A leucine in a short helix, touched by both antibody chains in the starting model, is the most distinctive residue of this site on a putative P27-family phage terminase small subunit from Bacillaceae. The binder is an antibody Fv.

Target sequence: MPNTLEQLRAQLMARIDTDNLLEIDKVERLVMLRKLDKACDEAIERDGATITIKNGTQRFIKSHPALNDKAKLNSQMITLEKSIDFKEGNLVPSPAASPVEGKSDGYSPSDLT

Starting design: VH: QVQLVQSGGGLVKPGGSLRLSCAASGFTVSDYKMSWIRQAPGKGLEWVSDISSKTGTTEYADFVKGRLTISRDNVKNSMYLHMNSLRVEDTAVYYCARGNHSGEVWGQGTLVTVSA VL: EIVMTQSPGTLSLSPGETATLSCRASQMVDSVFVAWYQQRRGQAPRLLIYGASVRFTDTPDRFRGSGSGTDFILTISRLEPEDFAVYYCQYSHNGRRTFGQGTKLEIK

Folding the sequences together gives this model.
Amino acid sequence: MPNTLEQLRAQLMARIDTDNLLEIDKVERLVMLRKLDKACDEAIERDGATITIKNGTQRFIKSHPALNDKAKLNSQMITLEKSIDFKEGNLVPSPAASPVEGKSDGYSPSDLT
Amino acid sequence: QVQLVQSGGGLVKPGGSLRLSCAASGFTVSDYKMSWIRQAPGKGLEWVSDISSKTGTTEYADFVKGRLTISRDNVKNSMYLHMNSLRVEDTAVYYCARGNHSGEVWGQGTLVTVSA
Amino acid sequence: EIVMTQSPGTLSLSPGETATLSCRASQMVDSVFVAWYQQRRGQAPRLLIYGASVRFTDTPDRFRGSGSGTDFILTISRLEPEDFAVYYCQYSHNGRRTFGQGTKLEIK
Repeated sequence: MPNTLEQLRAQLMARIDTDNLLEIDKVERLVMLRKLDKACDEAIERDGATITIKNGTQRFIKSHPALNDKAKLNSQMITLEKSIDFKEGNLVPSPAASPVEGKSDGYSPSDLT
Repeated sequence: QVQLVQSGGGLVKPGGSLRLSCAASGFTVSDYKMSWIRQAPGKGLEWVSDISSKTGTTEYADFVKGRLTISRDNVKNSMYLHMNSLRVEDTAVYYCARGNHSGEVWGQGTLVTVSA
Repeated sequence: EIVMTQSPGTLSLSPGETATLSCRASQMVDSVFVAWYQQRRGQAPRLLIYGASVRFTDTPDRFRGSGSGTDFILTISRLEPEDFAVYYCQYSHNGRRTFGQGTKLEIK
């Protein structure tokens, strides 16, 4: 049951103009990229971060292919997320999941929150 | 502070006209979908009209039939409901609300009474 | 045209009990467009739940939304006196906005 991804989808949809089909498409694509990234995590969990490849009598250790896939997915997710025109601040938790705005004492850690 | 402050209600005779106002503060009204929702005394909520962000595309419930018109004034950061050809069944508290599919910010409500 | 039908019309319970409010759509709907509102006597409605299950800002965790397809549920655990109010579900999609007729939660 992908309840976490469904809640993310609902949160993202609440933050865009859903009369604009391009914004809907961007959110749907972002959710799909997140689902693929989770599948990569599961593959690495099963197989380990390195795999052994046999070629006849030789053995090679290489990084799991999903590690490179995750790097590509992360790059695409960052670019896509920046392209989305988010509208509603009160419905939007920080990507860093911090409830505290960095407004006191003259410094602002809002990028992590 | 984000809020919606309403004005413009009152008593009017059938066939009359009225303009309801909804002043926004703490956000730019054209950046969000805005809605009118009404509630007849002792009854449930009924959607009246939406105006989309940016483009200002309008949508109306079927019962409106051109009698009620939503608009916004970006200079005054306000939304309006222009009411014409009013009927007794239009008697209700009228709310303005902000949000695409969910009314996350609501005005305090404005009573419109239509009676002979 | 989507119709949202709420049941029961009135629910009489005591503080501390659990309320279960139902909202049925006339056809399959995308849960991301389903919302729940609370309206206390003499007040404007306020958003409780959006996306069928996501609590809005300041919604207590005793409010829980669930469901998909045609059947949506609002569960209110450990009822407080301030929870006795009218509750509305809403669906909004394709330029249309539809409210259920409401469920009144009243103190027994």

All structures are models, and computation alone decides whether a mutation helps, harms or preserves binding. Numbering is sequential along each chain. Binder residues are labelled heavy or light, and unlabelled residues belong to the target. Besides that leucine, Leu91, the starting design contacts the helix from Gln7 to Ala14, the loop from Ile16 to Asp19, and Lys87, Glu88 and Asn90. Each trial is compared with the parent sequence, the best design up to that point.

Trial 1, light V54L in CDR-L2, ranks about the same as the parent sequence. Valine rests against Gln7, while the longer leucine also reaches Ala10 and Gln11. Wider coverage of this partly polar helix face seems to add little, so valine stays.

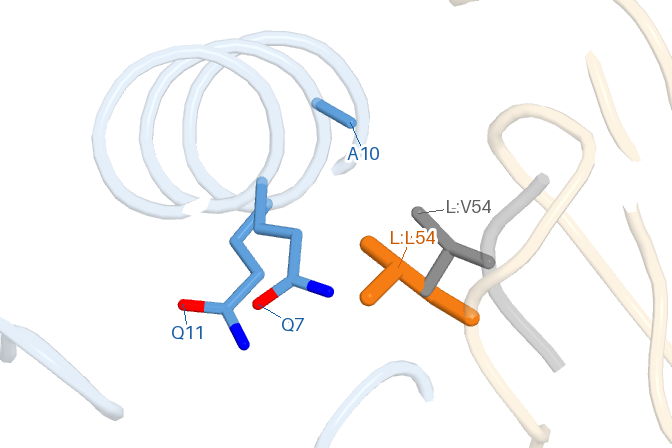
Light V54L beside Gln7, Ala10 and Gln11, with the old side chain gray, the new one orange and target residues blue. The close-ups each come from a single predicted structure, whose polar contacts are dashed; the text counts only contacts that most of the models share.

In trial 2, heavy E104M in CDR-H3 leaves predicted binding essentially unchanged. Methionine lies against Leu91 as glutamate does, but the pose shifts and light Tyr50 loses its hydrogen bond to the Leu91 backbone. A nonpolar replacement of similar length brings no net benefit and is not kept.

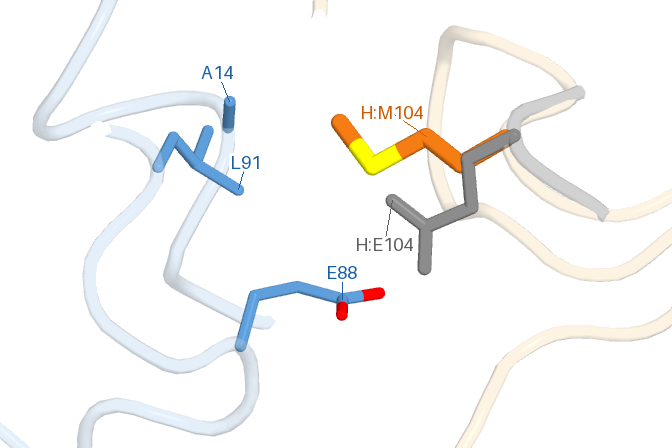
Heavy E104M with Ala14, Glu88 and Leu91, the old binder laid onto the new pose.

Trial 3, heavy E104S, is predicted to strengthen binding. Serine trades the Leu91 contact for a hydrogen bond to the Asn90 backbone. In the shifted pose, heavy Tyr32 and heavy Arg98 both bond to the Gly89 backbone, although the light Tyr50 bond is again lost. Since methionine also removes the charge without helping, the benefit probably comes from a short polar side chain that lets the binder engage the target's main chain. This design becomes the parent sequence.

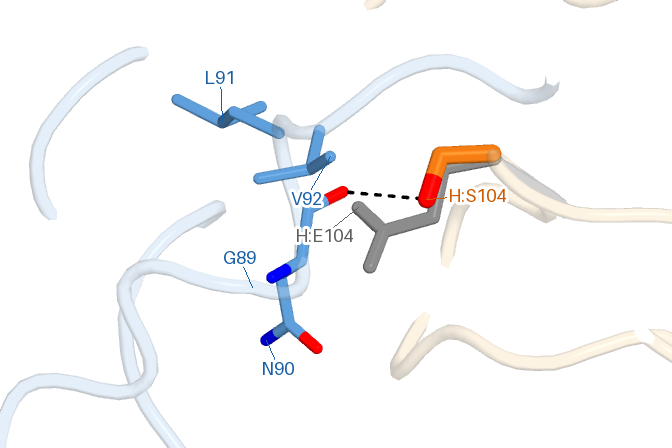
Heavy E104S with Gly89, Asn90, Leu91 and Val92, the old binder laid onto the new pose.

Light D30I/F56L, in trial 4, ranks far worse. In the parent sequence, light Asp30 of CDR-L1 forms a salt bridge with Arg9, and light Phe56 of CDR-L2 covers Leu91 and Pro93. Isoleucine cannot pair with arginine, and leucine offers less surface than a ring. The variant has no reliable modelled pose, however, and the two effects cannot be separated.

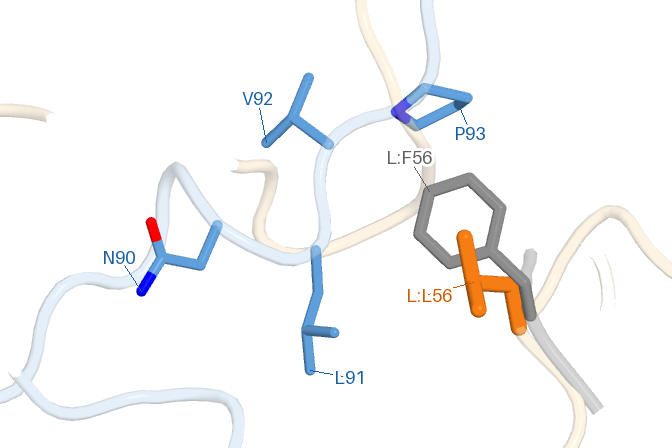
Light F56L with Asn90, Leu91, Val92 and Pro93, the variant laid onto the earlier pose.

Trial 5, heavy K54G in CDR-H2, makes no appreciable difference to the ranking. Lysine sits near the similarly charged Lys87, whereas glycine makes no lasting contact. Any repulsion thus appears minor, and lysine is retained.

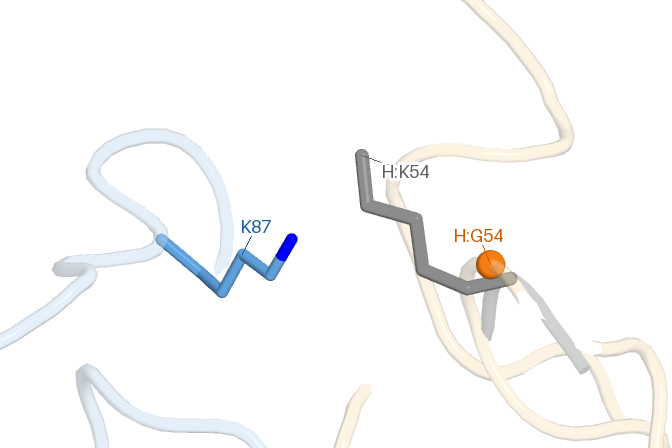
Heavy K54G near Lys87.

The neighbouring heavy S53A, in trial 6, ranks level with the parent sequence. Serine hydrogen-bonds to Asp17, which alanine only grazes in a shifted pose. The bond seems dispensable, perhaps because water can replace it, but alanine offers no advantage and is dropped.

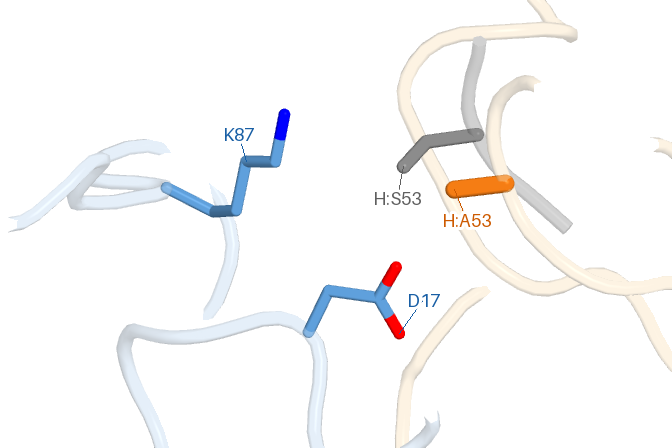
Heavy S53A with Asp17 and Lys87.

With heavy S53R, trial 7 is predicted to bind worse. Arginine presses against Asp17 without forming the salt bridge their charges might suggest. The pose moves, costing the backbone hydrogen bond from heavy Asp31 to Lys87 and the packing of heavy Arg98 on Gly89 and light Phe56 on Pro93. Given that alanine is tolerated, added bulk or charge is a likelier cause than the missing hydroxyl.

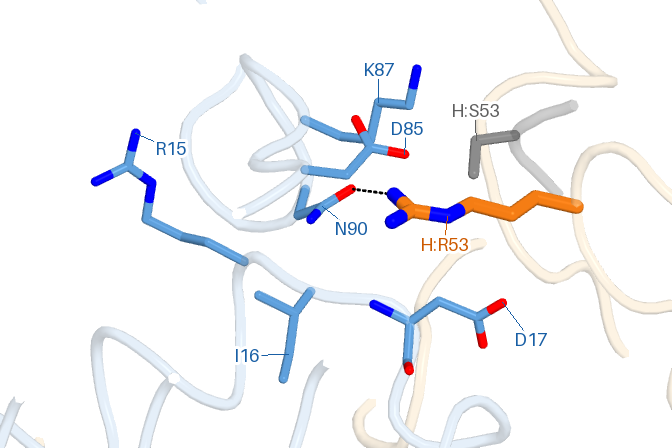
Heavy S53R with Arg15, Ile16, Asp17, Asp85, Lys87 and Asn90.

Trial 8, heavy Y32R/N100F, is predicted to weaken binding sharply. In CDR-H1, heavy Tyr32 bonds to the Gly89 backbone and lies against Gly89 and Asn90, but arginine contacts Glu88 instead. In CDR-H3, phenylalanine cannot reproduce the hydrogen bond from heavy Asn100 to the Ile16 backbone and scarcely reaches Thr18. Heavy Asp31 and heavy Arg98 lose their bonds too. Polar anchors fail on both target segments, and neither mutation can be blamed alone.

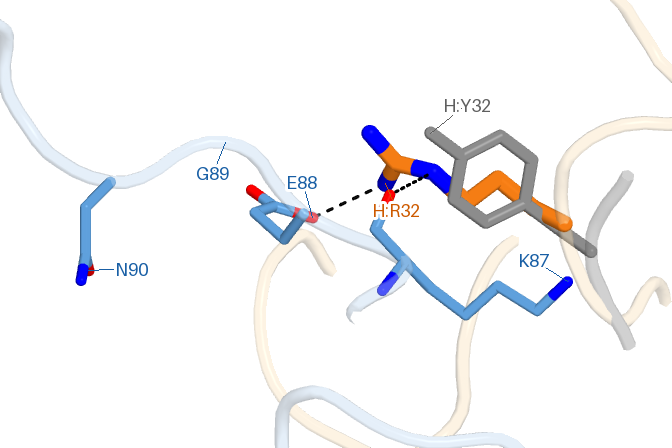
Heavy Y32R with Lys87, Glu88, Gly89 and Asn90.

Heavy D31S/light F56Y ranks worse in trial 9. The backbone bond from heavy Asp31 in CDR-H1 to Lys87 gives way to a marginal contact, and tyrosine keeps the Leu91 contact of light Phe56 but misses Pro93. The binder adopts a different pose, so these losses may reflect the rearrangement as much as either side chain.

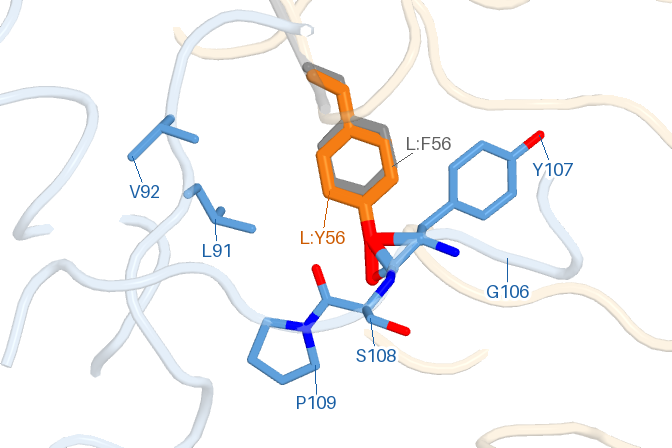
Light F56Y with Leu91, Val92 and Gly106 to Pro109, the old binder laid onto the new pose.

Trial 10, heavy S102L/G103L in CDR-H3, is predicted to bind better. Neither original residue holds a steady contact. Heavy Leu102 now packs against Ala14, a small nonpolar partner suited to an aliphatic side chain, while heavy Leu103 still has no stable partner. As the pose shifts, heavy Asn100 moves its hydrogen bond from the Ile16 backbone to Asp17, heavy His101 meets Thr18, and heavy Tyr32 loses its bond to Gly89. New packing and a reshaped loop may both contribute. The pair is carried forward as the new parent sequence.

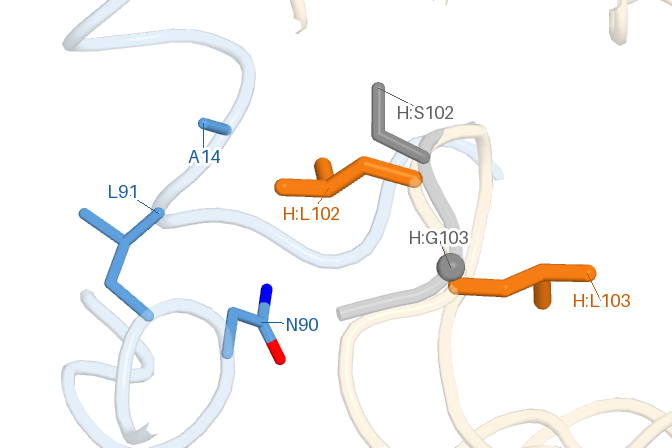
Heavy S102L/G103L with Ala14, Asn90 and Leu91.

In trial 11, heavy D31R preserves predicted binding. Arginine places a positive charge near Lys87, yet the backbone hydrogen bond to that residue survives. A contact made through the main chain plausibly explains why charge reversal is tolerated. The parent sequence is unchanged.

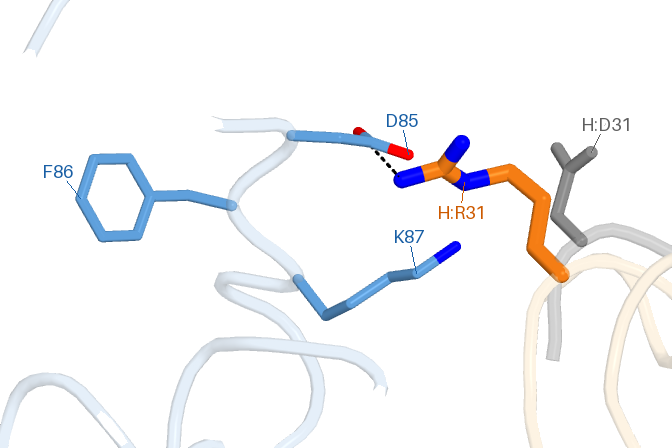
Heavy D31R with Asp85, Phe86 and Lys87.

Trial 12, heavy V105T at the end of CDR-H3, ranks on a par with the parent sequence. Threonine resembles valine in shape and keeps its contact with Ser94, which heavy Val2 now also touches. The added hydroxyl finds no hydrogen bond with the target, and the mutation is set aside.

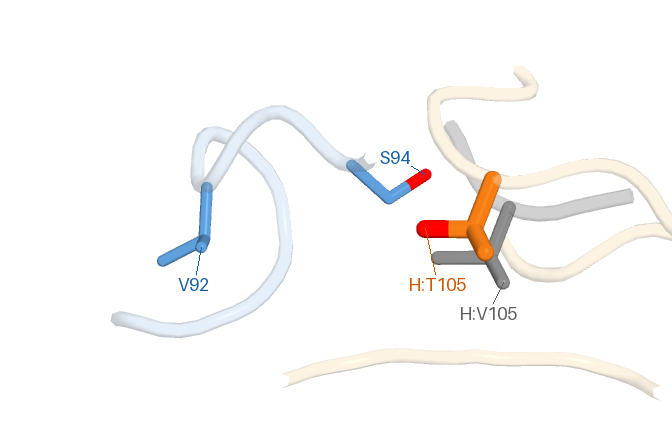
Heavy V105T with Val92 and Ser94.

For heavy V105L, in trial 13, the ranking is essentially unchanged. Leucine also rests on Ser94. Heavy Val2 and heavy Gln3 gain contacts with Val92 and Pro95, and heavy Tyr32 regains its Gly89 bond, but losses include the bond from light Thr57 to the Leu91 backbone. The position appears tolerant of modest changes in size or polarity, and valine remains.

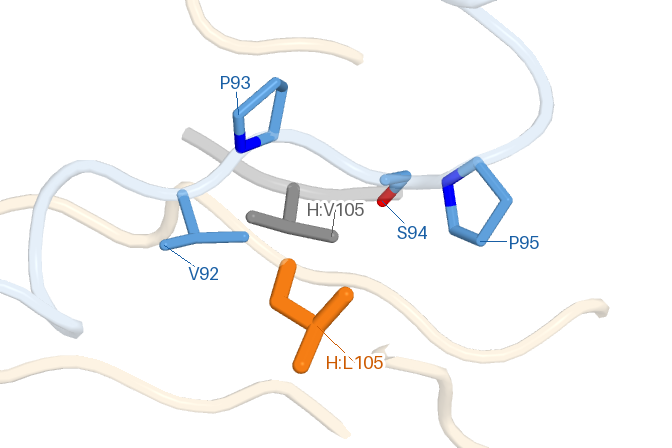
Heavy V105L with Val92, Pro93, Ser94 and Pro95.

Trial 14, heavy K33H/S104M, is predicted to weaken binding. Histidine gives up the salt bridge from heavy Lys33 in CDR-H1 to Asp19 and only brushes Asp17. Methionine exchanges serine's Asn90 backbone bond for packing on Ala14, Glu88 and Leu91. Heavy Arg98 switches from Gly89 to a salt bridge with Glu88, and heavy Asp31 loses its bond. The result fits the earlier preference for serine, although the lost lysine may also matter.

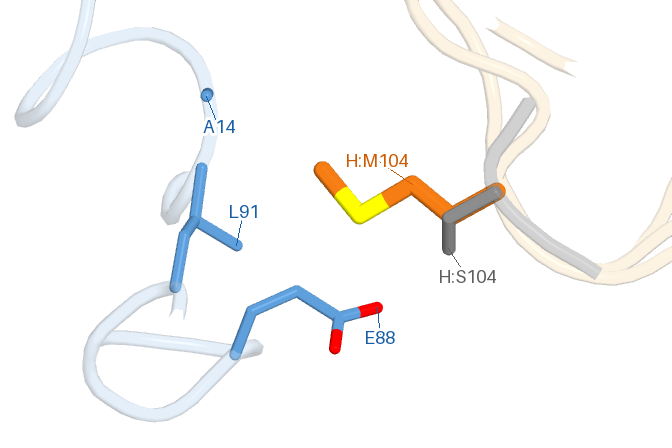
Heavy S104M with Ala14, Glu88 and Leu91, the old binder laid onto the new pose.

Light V32I/Y50L, in trial 15, ranks worse. In CDR-L1, isoleucine keeps valine's contacts with Arg9, Ala10 and Met13. At the framework position, tyrosine spans Ala14 and Leu91, whereas leucine touches Ala10 and Ala14. The pose shifts, bringing light Asp30 near the similarly charged Glu6 and breaking the bonds of heavy Asp31 and heavy Arg98 to Lys87 and Gly89. Losing the ring that bridges two target segments is a plausible cause, but is not tested alone.

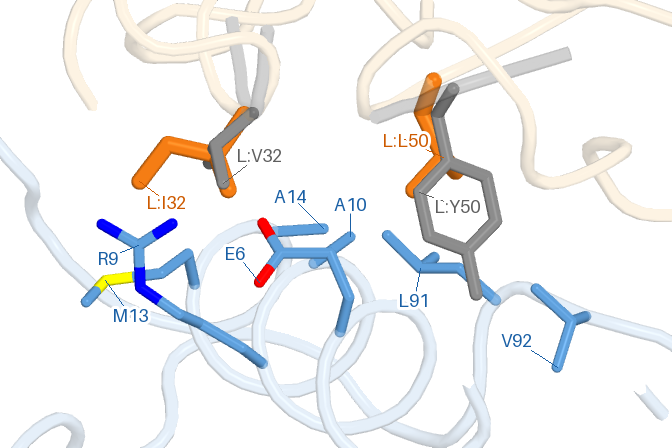
Light V32I/Y50L with Glu6, Arg9, Ala10, Met13, Ala14, Leu91 and Val92.

Trial 16, heavy N100G/light G51R, ranks far worse. Glycine removes the amide with which heavy Asn100 bonds to Asp17, and arginine adds bulk in CDR-L2 where light Gly51 lies just within reach of Ala10. A lost anchor or crowding could be responsible, but the pose is too uncertain to tell.

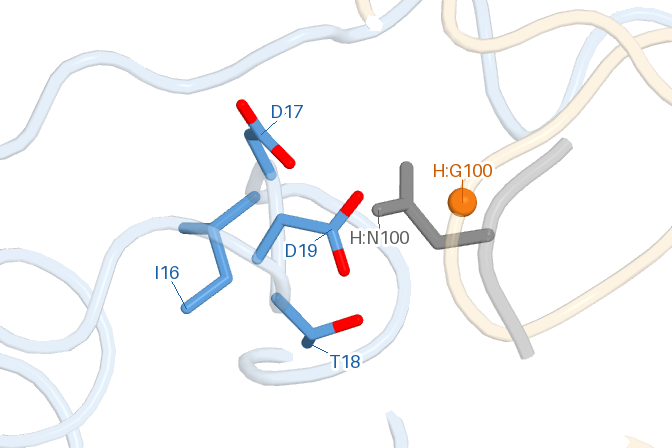
Heavy N100G with Ile16, Asp17, Thr18 and Asp19, the variant laid onto the earlier pose.

In trial 17, light F33N in CDR-L1 is predicted to bind far worse. Phenylalanine packs against Thr18, while the smaller, polar asparagine has no steady contact. The pose shifts, heavy His101 loses its hydrogen bond to Thr18, and light Val32 leaves Ala10. So large an effect from one mutation suggests that the ring also supports the surrounding interface.

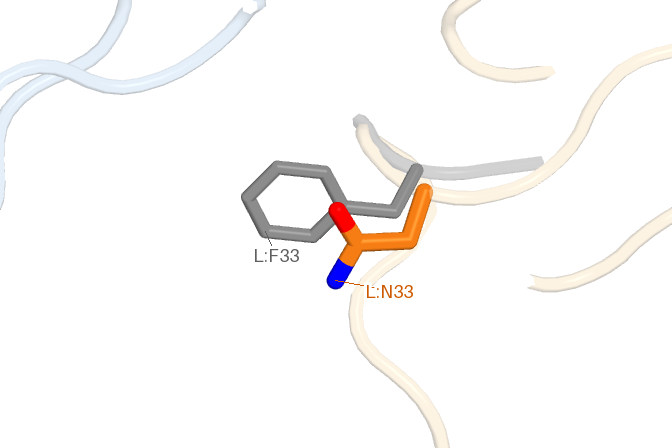
Light F33N, the old binder laid onto the new pose, with no target residue close enough to be drawn.

Trial 18, heavy R98H/light F33L, ranks far below the parent sequence. In CDR-H3, histidine lies against Leu91 instead of bonding to the Gly89 backbone. Leucine, like asparagine, fails to keep the Thr18 contact, and heavy Asn100 and heavy Asp31 lose their hydrogen bonds. Nonpolar character alone seems insufficient to replace the ring, though the histidine may share the blame.

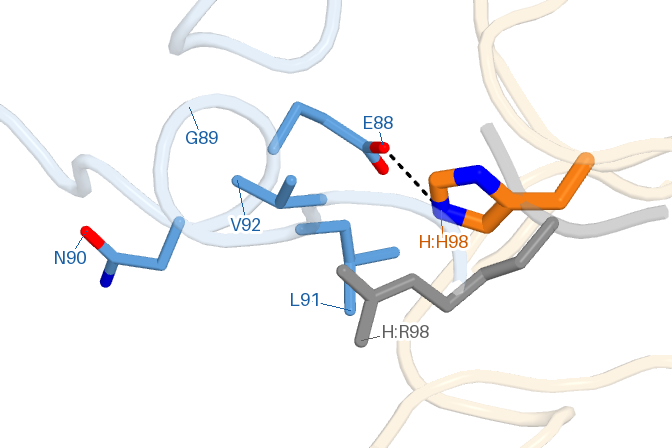
Heavy R98H with Glu88, Gly89, Asn90, Leu91 and Val92.

The best design overall is that of trial 10, which carries heavy S102L/G103L/E104S. It ranks far better than the starting design, and its interface is predicted with confidence.

Final design: VH: QVQLVQSGGGLVKPGGSLRLSCAASGFTVSDYKMSWIRQAPGKGLEWVSDISSKTGTTEYADFVKGRLTISRDNVKNSMYLHMNSLRVEDTAVYYCARGNHLLSVWGQGTLVTVSA VL: EIVMTQSPGTLSLSPGETATLSCRASQMVDSVFVAWYQQRRGQAPRLLIYGASVRFTDTPDRFRGSGSGTDFILTISRLEPEDFAVYYCQYSHNGRRTFGQGTKLEIK

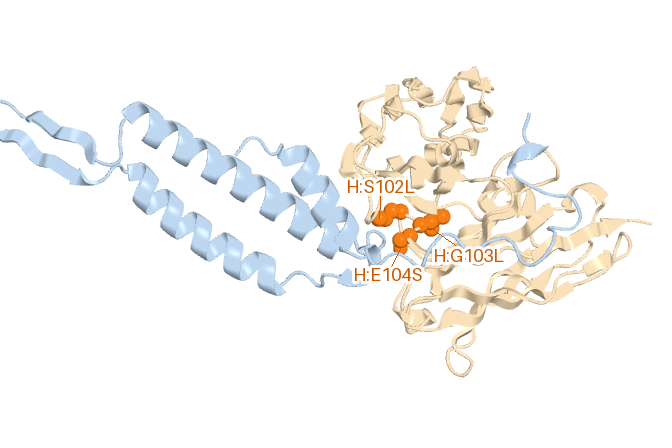
The final complex, with the target pale blue, the binder pale orange and side chains that differ from the start as orange spheres.

For this target, the predictions favor a binder that holds the Arg9 to Asp19 and Lys87 to Pro93 segments together. The clearest single-mutation evidence supports an aromatic ring at light 33 against Thr18 and a small polar residue at heavy 104 bonding to the Asn90 backbone. Leucines at heavy 102 and 103 are favored as a pair, with the first covering Ala14.

Evidence from combined mutations is less specific. It favors keeping light Tyr50 and light Phe56 around Leu91, heavy Tyr32 and heavy Arg98 at Gly89, heavy Asn100 at Asp17, and the salt bridges from heavy Lys33 to Asp19 and light Asp30 to Arg9. Heavy 31, 54 and 105 and light 54 each tolerate a single substitution without predicted gain. The predictions disfavor arginine at heavy 53, shrinking the ring at light 33, and trading hydrogen bonds with the Lys87 to Asn90 stretch for extra packing.